The target is Repressor, from Enterobacterales, and the sequence shown may be one domain of it: MAKEIVTGKDLERWRYDHGFVVGTAAECFGIQRAKWESLVRNDEIITNARILNLFHIYTQFPETIPVAPSFDYIGLFNELGFANNTRDKKEFARLFGMSIPGTYRIMDKNSAQRDIEAYAQALKRTGAKGKDLLFLMRKISQKSETVIEAGEEAMKEKASKKKVKGDAK
The binder starts from this sequence: MRSRASRERARRRIALIREAIALARERGDVESERFLIARFAELREAGKDPESEEYRSLQGVVRYQLA

Predicted starting complex, target first:
Amino acid sequence: MAKEIVTGKDLERWRYDHGFVVGTAAECFGIQRAKWESLVRNDEIITNARILNLFHIYTQFPETIPVAPSFDYIGLFNELGFANNTRDKKEFARLFGMSIPGTYRIMDKNSAQRDIEAYAQALKRTGAKGKDLLFLMRKISQKSETVIEAGEEAMKEKASKKKVKGDAK
Amino acid sequence: MRSRASRERARRRIALIREAIALARERGDVESERFLIARFAELREAGKDPESEEYRSLQGVVRYQLA
């Protein structure tokens, strides 16, 4: 039986069903995060035709949603062969370039902020899985760490040059 | 029955794996060389089709190595 009206709760259910974080869901509808949160919090009756049109087409044709569904980070953690211990959680954090508290938040919510999600989706597109994926992620992280070290050294050199010039003036 | 196009894709995938191993060796990247050799041997021993999901998975690493 089709519903007669659409409300903020229907939008929130849509978001959960597709596994999106609030910011991503709002982007799918072309509205600000604060507007999404207001609609949901107040369970507003949706009378905006542009929001309704998007809700209906995304519901009937999920392939039209402009972003991929949220990544299954718990599933990824397990696929990489990681166990629930400090060592493996530290590596998972390192592989994504994020803090250990950030890892706990992602694993608790099984969702991530936009830049983490983009990387996870890119990794999925490589086709690498399991131990191949782990190896690939390690190689990428090693390369990024080398670039970071070089960039930090360059910033120290630049700061030293500014300090010398400032002293002379 | 495998088609001509399928046989050509399979040959290209195997050739790329071998090229990636050779490049890793040339660069002194012992870790990548060992990983690729071991994974390739594992897939051959298991009798996996070069067009299988397992070979597609390994191609992610191969593409990174060849880049």
Nothing here was tested in the lab: the structures, and every effect on binding, are a model's predictions.

Sort this candidate into one of three bins, stronger binder, weaker binder or no change: E to W at position 53, S to K at position 57 and G to T at position 60, all on the binder's helix 3. Weaker binder, by a wide margin, according to the model, so the starting design remains the baseline. In that baseline, E53 lies against the target's K129. S57 touches A128, and its side chain hydrogen-bonds to D132 and to the backbone of K129. G60 makes only slight contact with T126, A128 and L136. With the three swaps in place, the model no longer settles on a reliable placement for the binder, so there are no new contacts to read. A likely factor is bulk, since all three new side chains are larger than the old ones, but the swaps come together and the blame can't be divided.

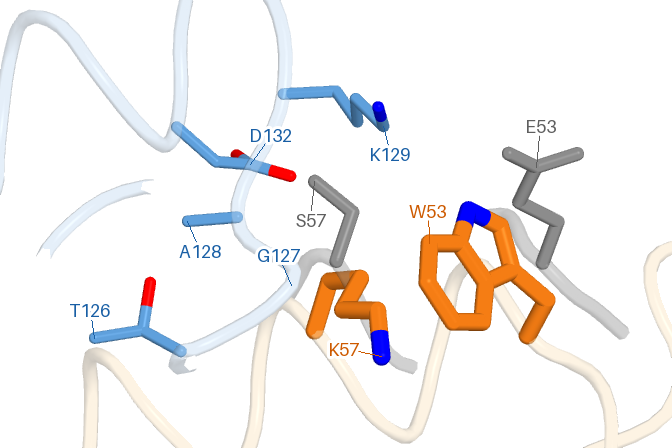
Close-up of S57K and E53W, with the old side chains in gray, the new ones in orange and the target's T126, G127, A128, K129 and D132 in blue. Throughout, dashed lines are the polar contacts of just the one model drawn; the text follows the consensus of the predictions, so the two can differ.

Is it true that E to K at position 42, E to M at position 54 and V to F at position 61 would leave binding to the target unaffected? No, binding is predicted to drop, and steeply; the baseline stands. E42, on helix 2, forms a salt bridge with the target's K131. On helix 3, E54 just grazes D132, while V61 nestles against D132 and F135. Once again the model finds no dependable pose for the variant. The clearest suspect is the charge reversal at 42, which would set a lysine near the target's own lysine and swap attraction for repulsion. The larger ring at 61 may also contribute, and this candidate can't separate the two.

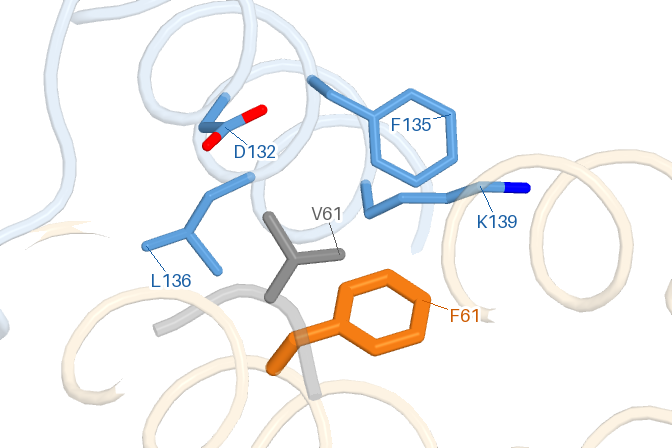
Close-up of V61F, with the target's D132, F135, L136 and K139.

I'd be much obliged if you could tell me whether E to S at position 54 together with V to I at position 61 improves the affinity of this binder for the target. No, predicted affinity drops, and by a lot, so neither swap is kept. That may surprise, because the pair looks gentle. S54 grazes the target's D132 just as E54 did, and I61 keeps V61's contacts with D132 and F135 while adding L136. The loss shows up next door: L58 of the binder gives up both its backbone hydrogen bond to D132 and its packing there. Perhaps the slightly larger isoleucine disturbs that neighbor, but the contacts don't fully account for so large a fall.

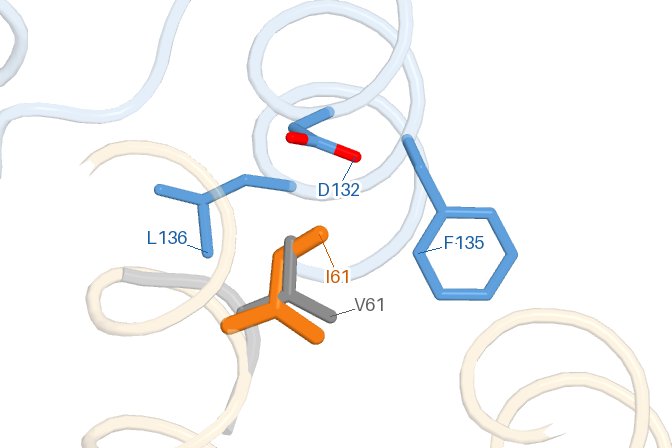
Close-up of V61I, with the target's D132, F135 and L136.

Predict the consequence of F to Y at position 35 and Y to F at position 64 for target engagement. Probably stronger engagement, in the model's view, and both swaps are carried into a new baseline. On helix 2, F35 packs against the target's K131, D132 and F135. Y35 still packs on F135, and its side chain now hydrogen-bonds to D132 and to the backbone of K131 and D132. On helix 3, Y64 rests on L136, K139 and I140; F64 keeps all three and adds K143. One reading is that a polar group helps beside D132 while a purely nonpolar ring suits the greasier patch around L136 and I140. The two swaps arrive together, though, so the gain belongs to the pair.

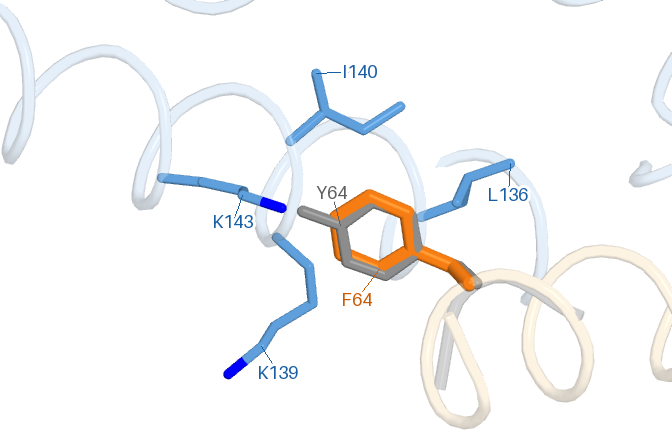
Close-up of Y64F, with the target's L136, K139, I140 and K143.

Sort V to Y at position 61 plus F to Y at position 64 into one of three bins: stronger binder, weaker binder or no change. Weaker binder, the model says, and far weaker; the baseline keeps V61 and F64. Y61 holds on to the target's F135 and picks up L136 and K139, but it loses D132. Y64 keeps L136 and I140 while losing K139 and K143. Tyrosine at 64 was already present in the starting design, which still gave a confident pose, so the bulky, more polar side chain at 61 may carry much of the damage. That is an inference, since neither swap is tried alone.

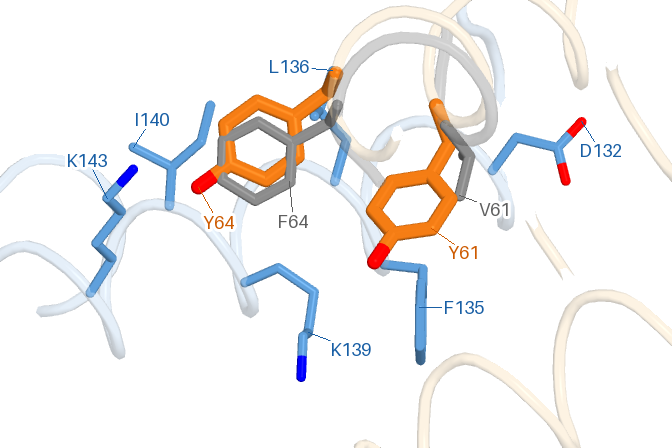
Close-up of F64Y and V61Y, with the target's D132, F135, L136, K139, I140 and K143.

Is it true that E to D at position 31, V to M at position 61 and F to L at position 64 would leave binding to the target unaffected? No, binding is predicted to drop, and the baseline is unchanged. E31, on helix 2, packs on the target's F135 and pairs with K139 in a salt bridge; the shorter D31 only brushes both. M61 trades D132 for L136 and K139. L64 is left with light touches on L136 and K139, where F64 had four solid contacts. Y35 gains packing on K131 and D132, yet S32 loses F135 and L58 loses its backbone hydrogen bond to D132. Smaller side chains at 31 and 64 probably reach less of the target, though the three effects can't be told apart.

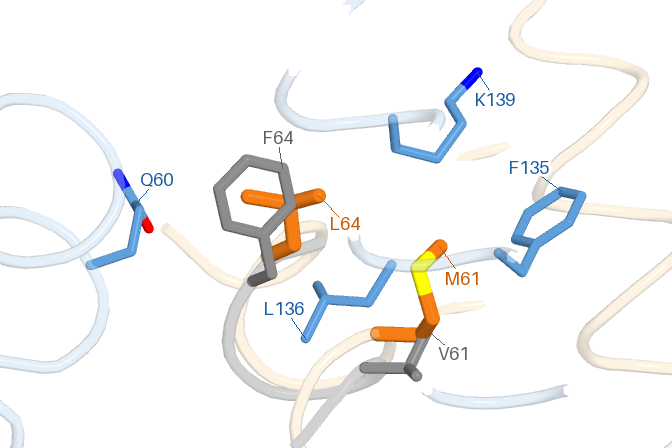
Close-up of F64L and V61M, the old binder laid onto the new pose, with the target's Q60, F135, L136 and K139.

I'd be much obliged if you could tell me whether D to W at position 29, R to W at position 39 and V to R at position 61 improves the affinity of this binder for the target. No, predicted affinity drops sharply, and all three swaps are set aside. D29, in a loop, forms a salt bridge with the target's K139. R39, on helix 2, does the same with D132 and packs along K131, despite the like charge there. V61 fits against D132 and F135. The variant has no trustworthy pose to compare. The simplest inference is that two tryptophans remove two charge pairings at once, while a long, charged arginine replaces a small nonpolar side chain.

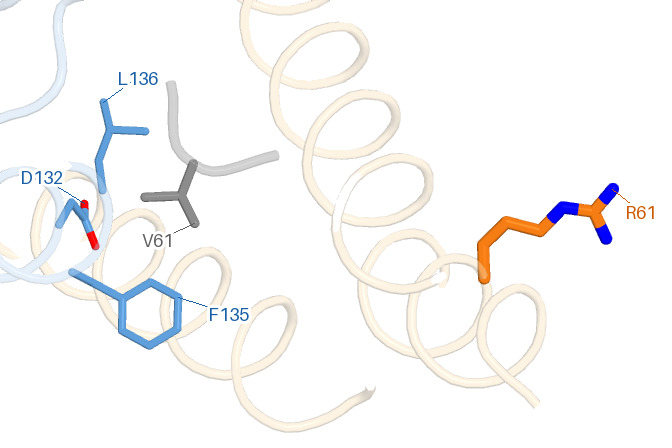
Close-up of V61R, the variant laid onto the earlier design's pose, with the target's D132, F135 and L136.

Predict the consequence of R to N at position 13 and Y to F at position 35 for target engagement. Probably no change in engagement, by the model's reckoning, so the baseline keeps R13 and Y35. Position 13, on helix 1, has no lasting contact with the target before or after. At 35, phenylalanine gives up the hydrogen bonds to the target's D132 and to the backbone of K131 and D132, but packs on K131, D132 and F135. The packing may make up for the lost polar contacts. This also hints that the earlier gain from the swaps at 35 and 64 owes more to F64, though R13N comes along here and keeps the comparison from being clean.

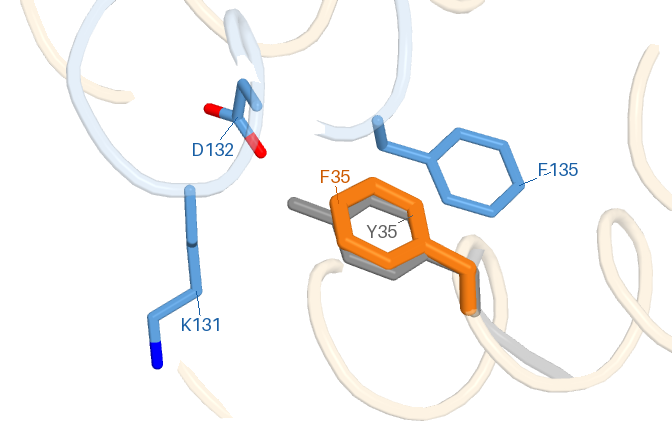
Close-up of Y35F, with the target's K131, D132 and F135.

Sort E to H at position 53 plus F to N at position 64 into one of three bins: stronger binder, weaker binder or no change. Weaker binder, as predicted, and the baseline carries on without them. H53 no longer holds the target's K129, although S57 now packs there. N64 keeps only L136 and loses K139, I140 and K143. Asparagine is small and polar, which probably suits this partly greasy patch poorly. How much of the drop comes from losing the negative charge at 53 remains open.

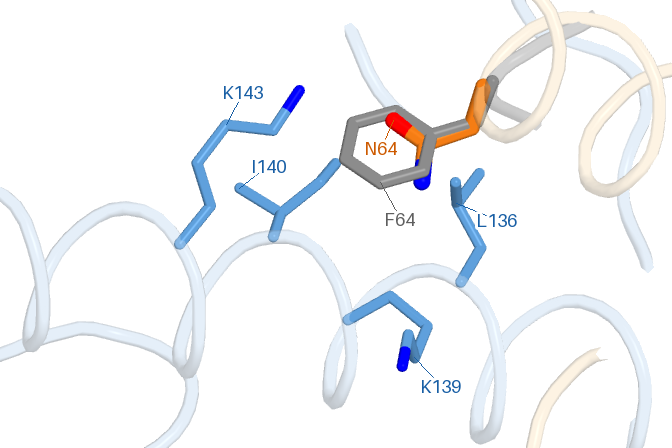
Close-up of F64N, with the target's L136, K139, I140 and K143.

Is it true that L to K at position 58 and G to A at position 60 would leave binding to the target unaffected? No, binding is predicted to drop by a large margin, and the baseline stays put. L58 makes a backbone hydrogen bond to the target's D132, and G60 lightly touches T126 and L136. The model offers no reliable pose for the variant, so what replaces those contacts is unknown. The change at 58 is the more drastic in character, from a nonpolar side chain to a charged one, but this candidate alone can't convict it.

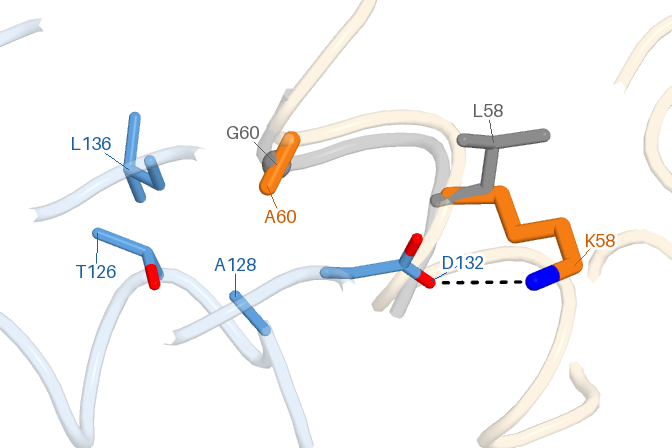
Close-up of G60A and L58K, with the target's T126, A128, D132 and L136.

I'd be much obliged if you could tell me whether S to H at position 32 and Y to L at position 35 improves the affinity of this binder for the target. No, predicted affinity drops heavily, and the baseline keeps S32 and Y35. Both positions are on helix 2 and both touch the target's F135; Y35 also hydrogen-bonds to D132 and to the backbone of K131 and D132. The variant's pose can't be trusted. Leucine has neither an aromatic ring nor a polar group, so it may fill in badly for tyrosine, while histidine is bulkier than the serine it replaces. Either could matter.

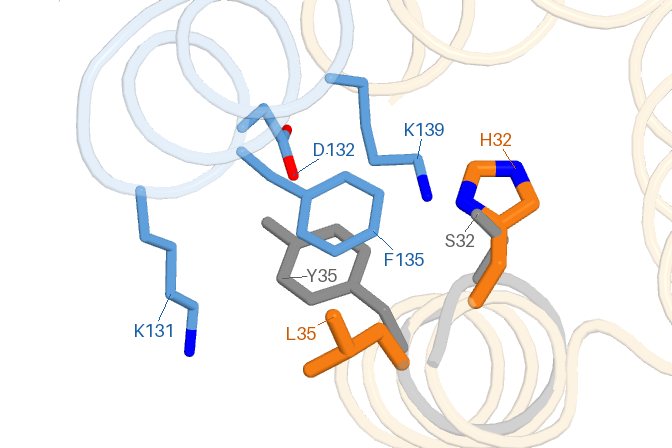
Close-up of Y35L and S32H, the variant laid onto the earlier design's pose, with the target's K131, D132, F135 and K139.

Predict the consequence of E to T at position 42 and F to L at position 64 for target engagement. Probably weaker engagement, the model suggests, so neither swap is adopted. T42 has no charge to offer the target's K131, and the salt bridge is gone with no steady contact in its place. L64 still packs on L136, K139 and I140 but no longer reaches K143. The lost charge pairing and the smaller nonpolar side chain both plausibly cost something, in unknown proportions.

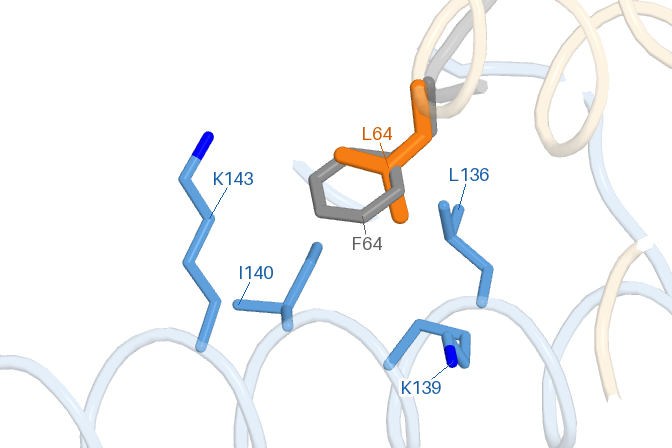
Close-up of F64L, with the target's L136, K139, I140 and K143.

Sort E to F at position 42 plus E to Q at position 54 into one of three bins: stronger binder, weaker binder or no change. Weaker binder, on the model's estimate, and the baseline holds. F42 loses the salt bridge with the target's K131 and finds no steady contact instead. Q54 grazes D132 much as E54 did. R39 also moves out of its close, like-charged approach to K131, which might have been expected to help. The likeliest cost is the missing negative charge at 42.

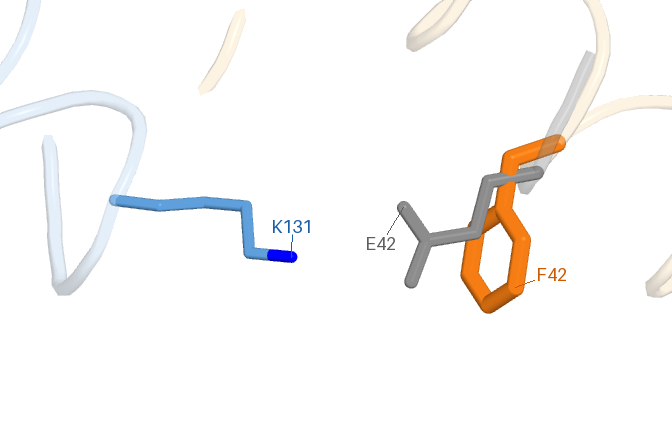
Close-up of E42F, with the target's K131.

Is it true that E to R at position 26, G to A at position 60 and Q to I at position 65 would leave binding to the target unaffected? No, binding is predicted to rise, and all three swaps join the baseline. Positions 26, on helix 1, and 65, on helix 3, make no steady contact with the target before or after. The visible change is at 60, where A60 packs on T126 and A128 while G60 only skimmed T126 and L136. S57 also gains packing on D132. A small nonpolar side chain seems welcome at 60, though the other two swaps may contribute in ways the contacts don't show. Because G60A appears here in an improved design, the earlier failure alongside L58K looks more like the work of the lysine.

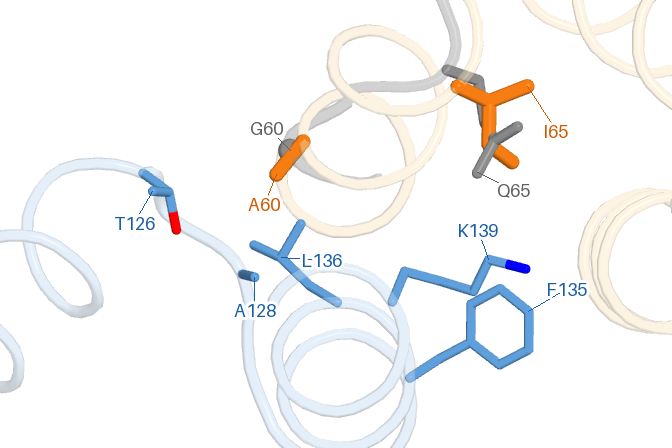
Close-up of G60A and Q65I, with the target's T126, A128, F135, L136 and K139.

I'd be much obliged if you could tell me whether E to P at position 31 and R to K at position 39 improves the affinity of this binder for the target. No, predicted affinity drops, so E31 and R39 stay. In the current baseline, E31 packs on the target's F135, forms a salt bridge with K139 and hydrogen-bonds to Q142. P31 merely brushes F135, as an uncharged side chain can't replace that pairing. K39 keeps the salt bridge with D132 but loses its packing on K131, and E42 loses its own salt bridge with K131. The split between the two swaps is unresolved.

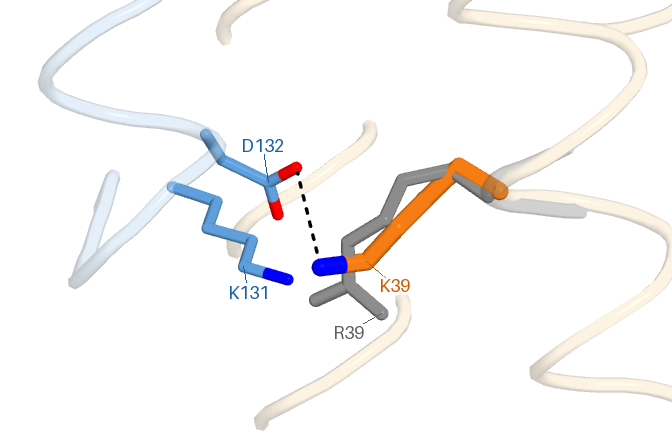
Close-up of R39K, with the target's K131 and D132.

Predict the consequence of R to P at position 4 and R to A at position 34 for target engagement. Probably no change in engagement, by prediction, and the baseline is left alone. R4 is on helix 1 and R34 on helix 2, and neither position has a steady contact with the target in either version. With no contact to lose, a flat result is unsurprising.

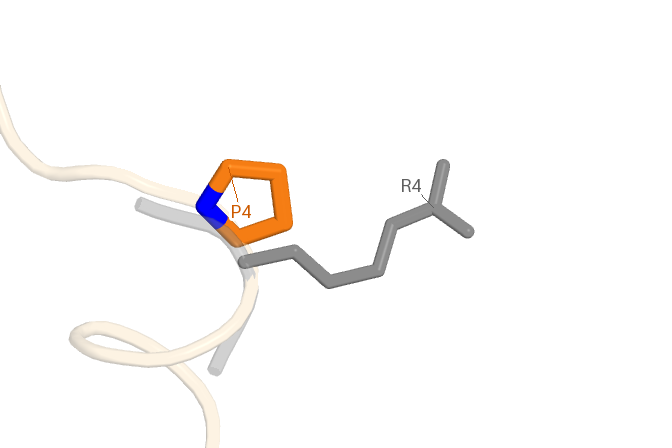
Close-up of R4P, where no target residue is close enough to be drawn.

The best design overall is therefore the baseline carrying E26R, F35Y, G60A, Y64F and Q65I, predicted to bind better than the start: MRSRASRERARRRIALIREAIALARRRGDVESERYLIARFAELREAGKDPESEEYRSLQAVVRFILA

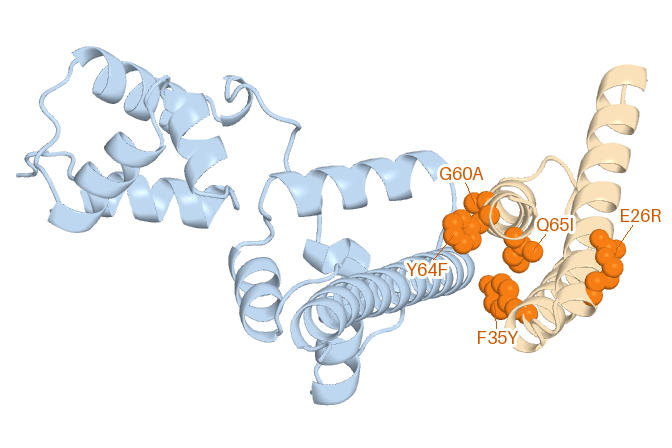
The whole final complex, with the target in pale blue, the binder in pale orange and the side chains that differ from the start as orange spheres.

What do the predictions favor against this target? First, acids facing its lysines. D29 and E31 pair with K139, E42 with K131 and E53 with K129. Every candidate that replaces one of them is predicted to be weaker, even when E31 becomes the shorter aspartate, though always with other swaps alongside. R39 plays the opposite part, pairing with D132, and neither lysine nor tryptophan replaces it successfully in the combinations tried.

Second, the right nonpolar side chain in each place. Position 64 favors a large aromatic, with phenylalanine the best supported; leucine and asparagine appear only in weaker candidates. Position 35 accepts phenylalanine or tyrosine about equally, while leucine fails in company with S32H. Position 61 favors valine: isoleucine, methionine, phenylalanine, tyrosine and arginine all feature in weaker candidates, so extra size there is a poor bet even when it adds contacts. L58 is best left nonpolar.

Third, small side chains near T126, A128 and D132. Serine at 57 and alanine at 60 fit the final interface, and the bulkier trio at 53, 57 and 60 loses its pose altogether. S32 is likewise best kept, though its one replacement came with Y35L. What to avoid, then, is positive charge facing the lysines, bulk at 57, 60 and 61, and polar or undersized side chains at 64. Positions without target contact, such as 4, 13 and 34, seem to tolerate change, and so offer little leverage on binding.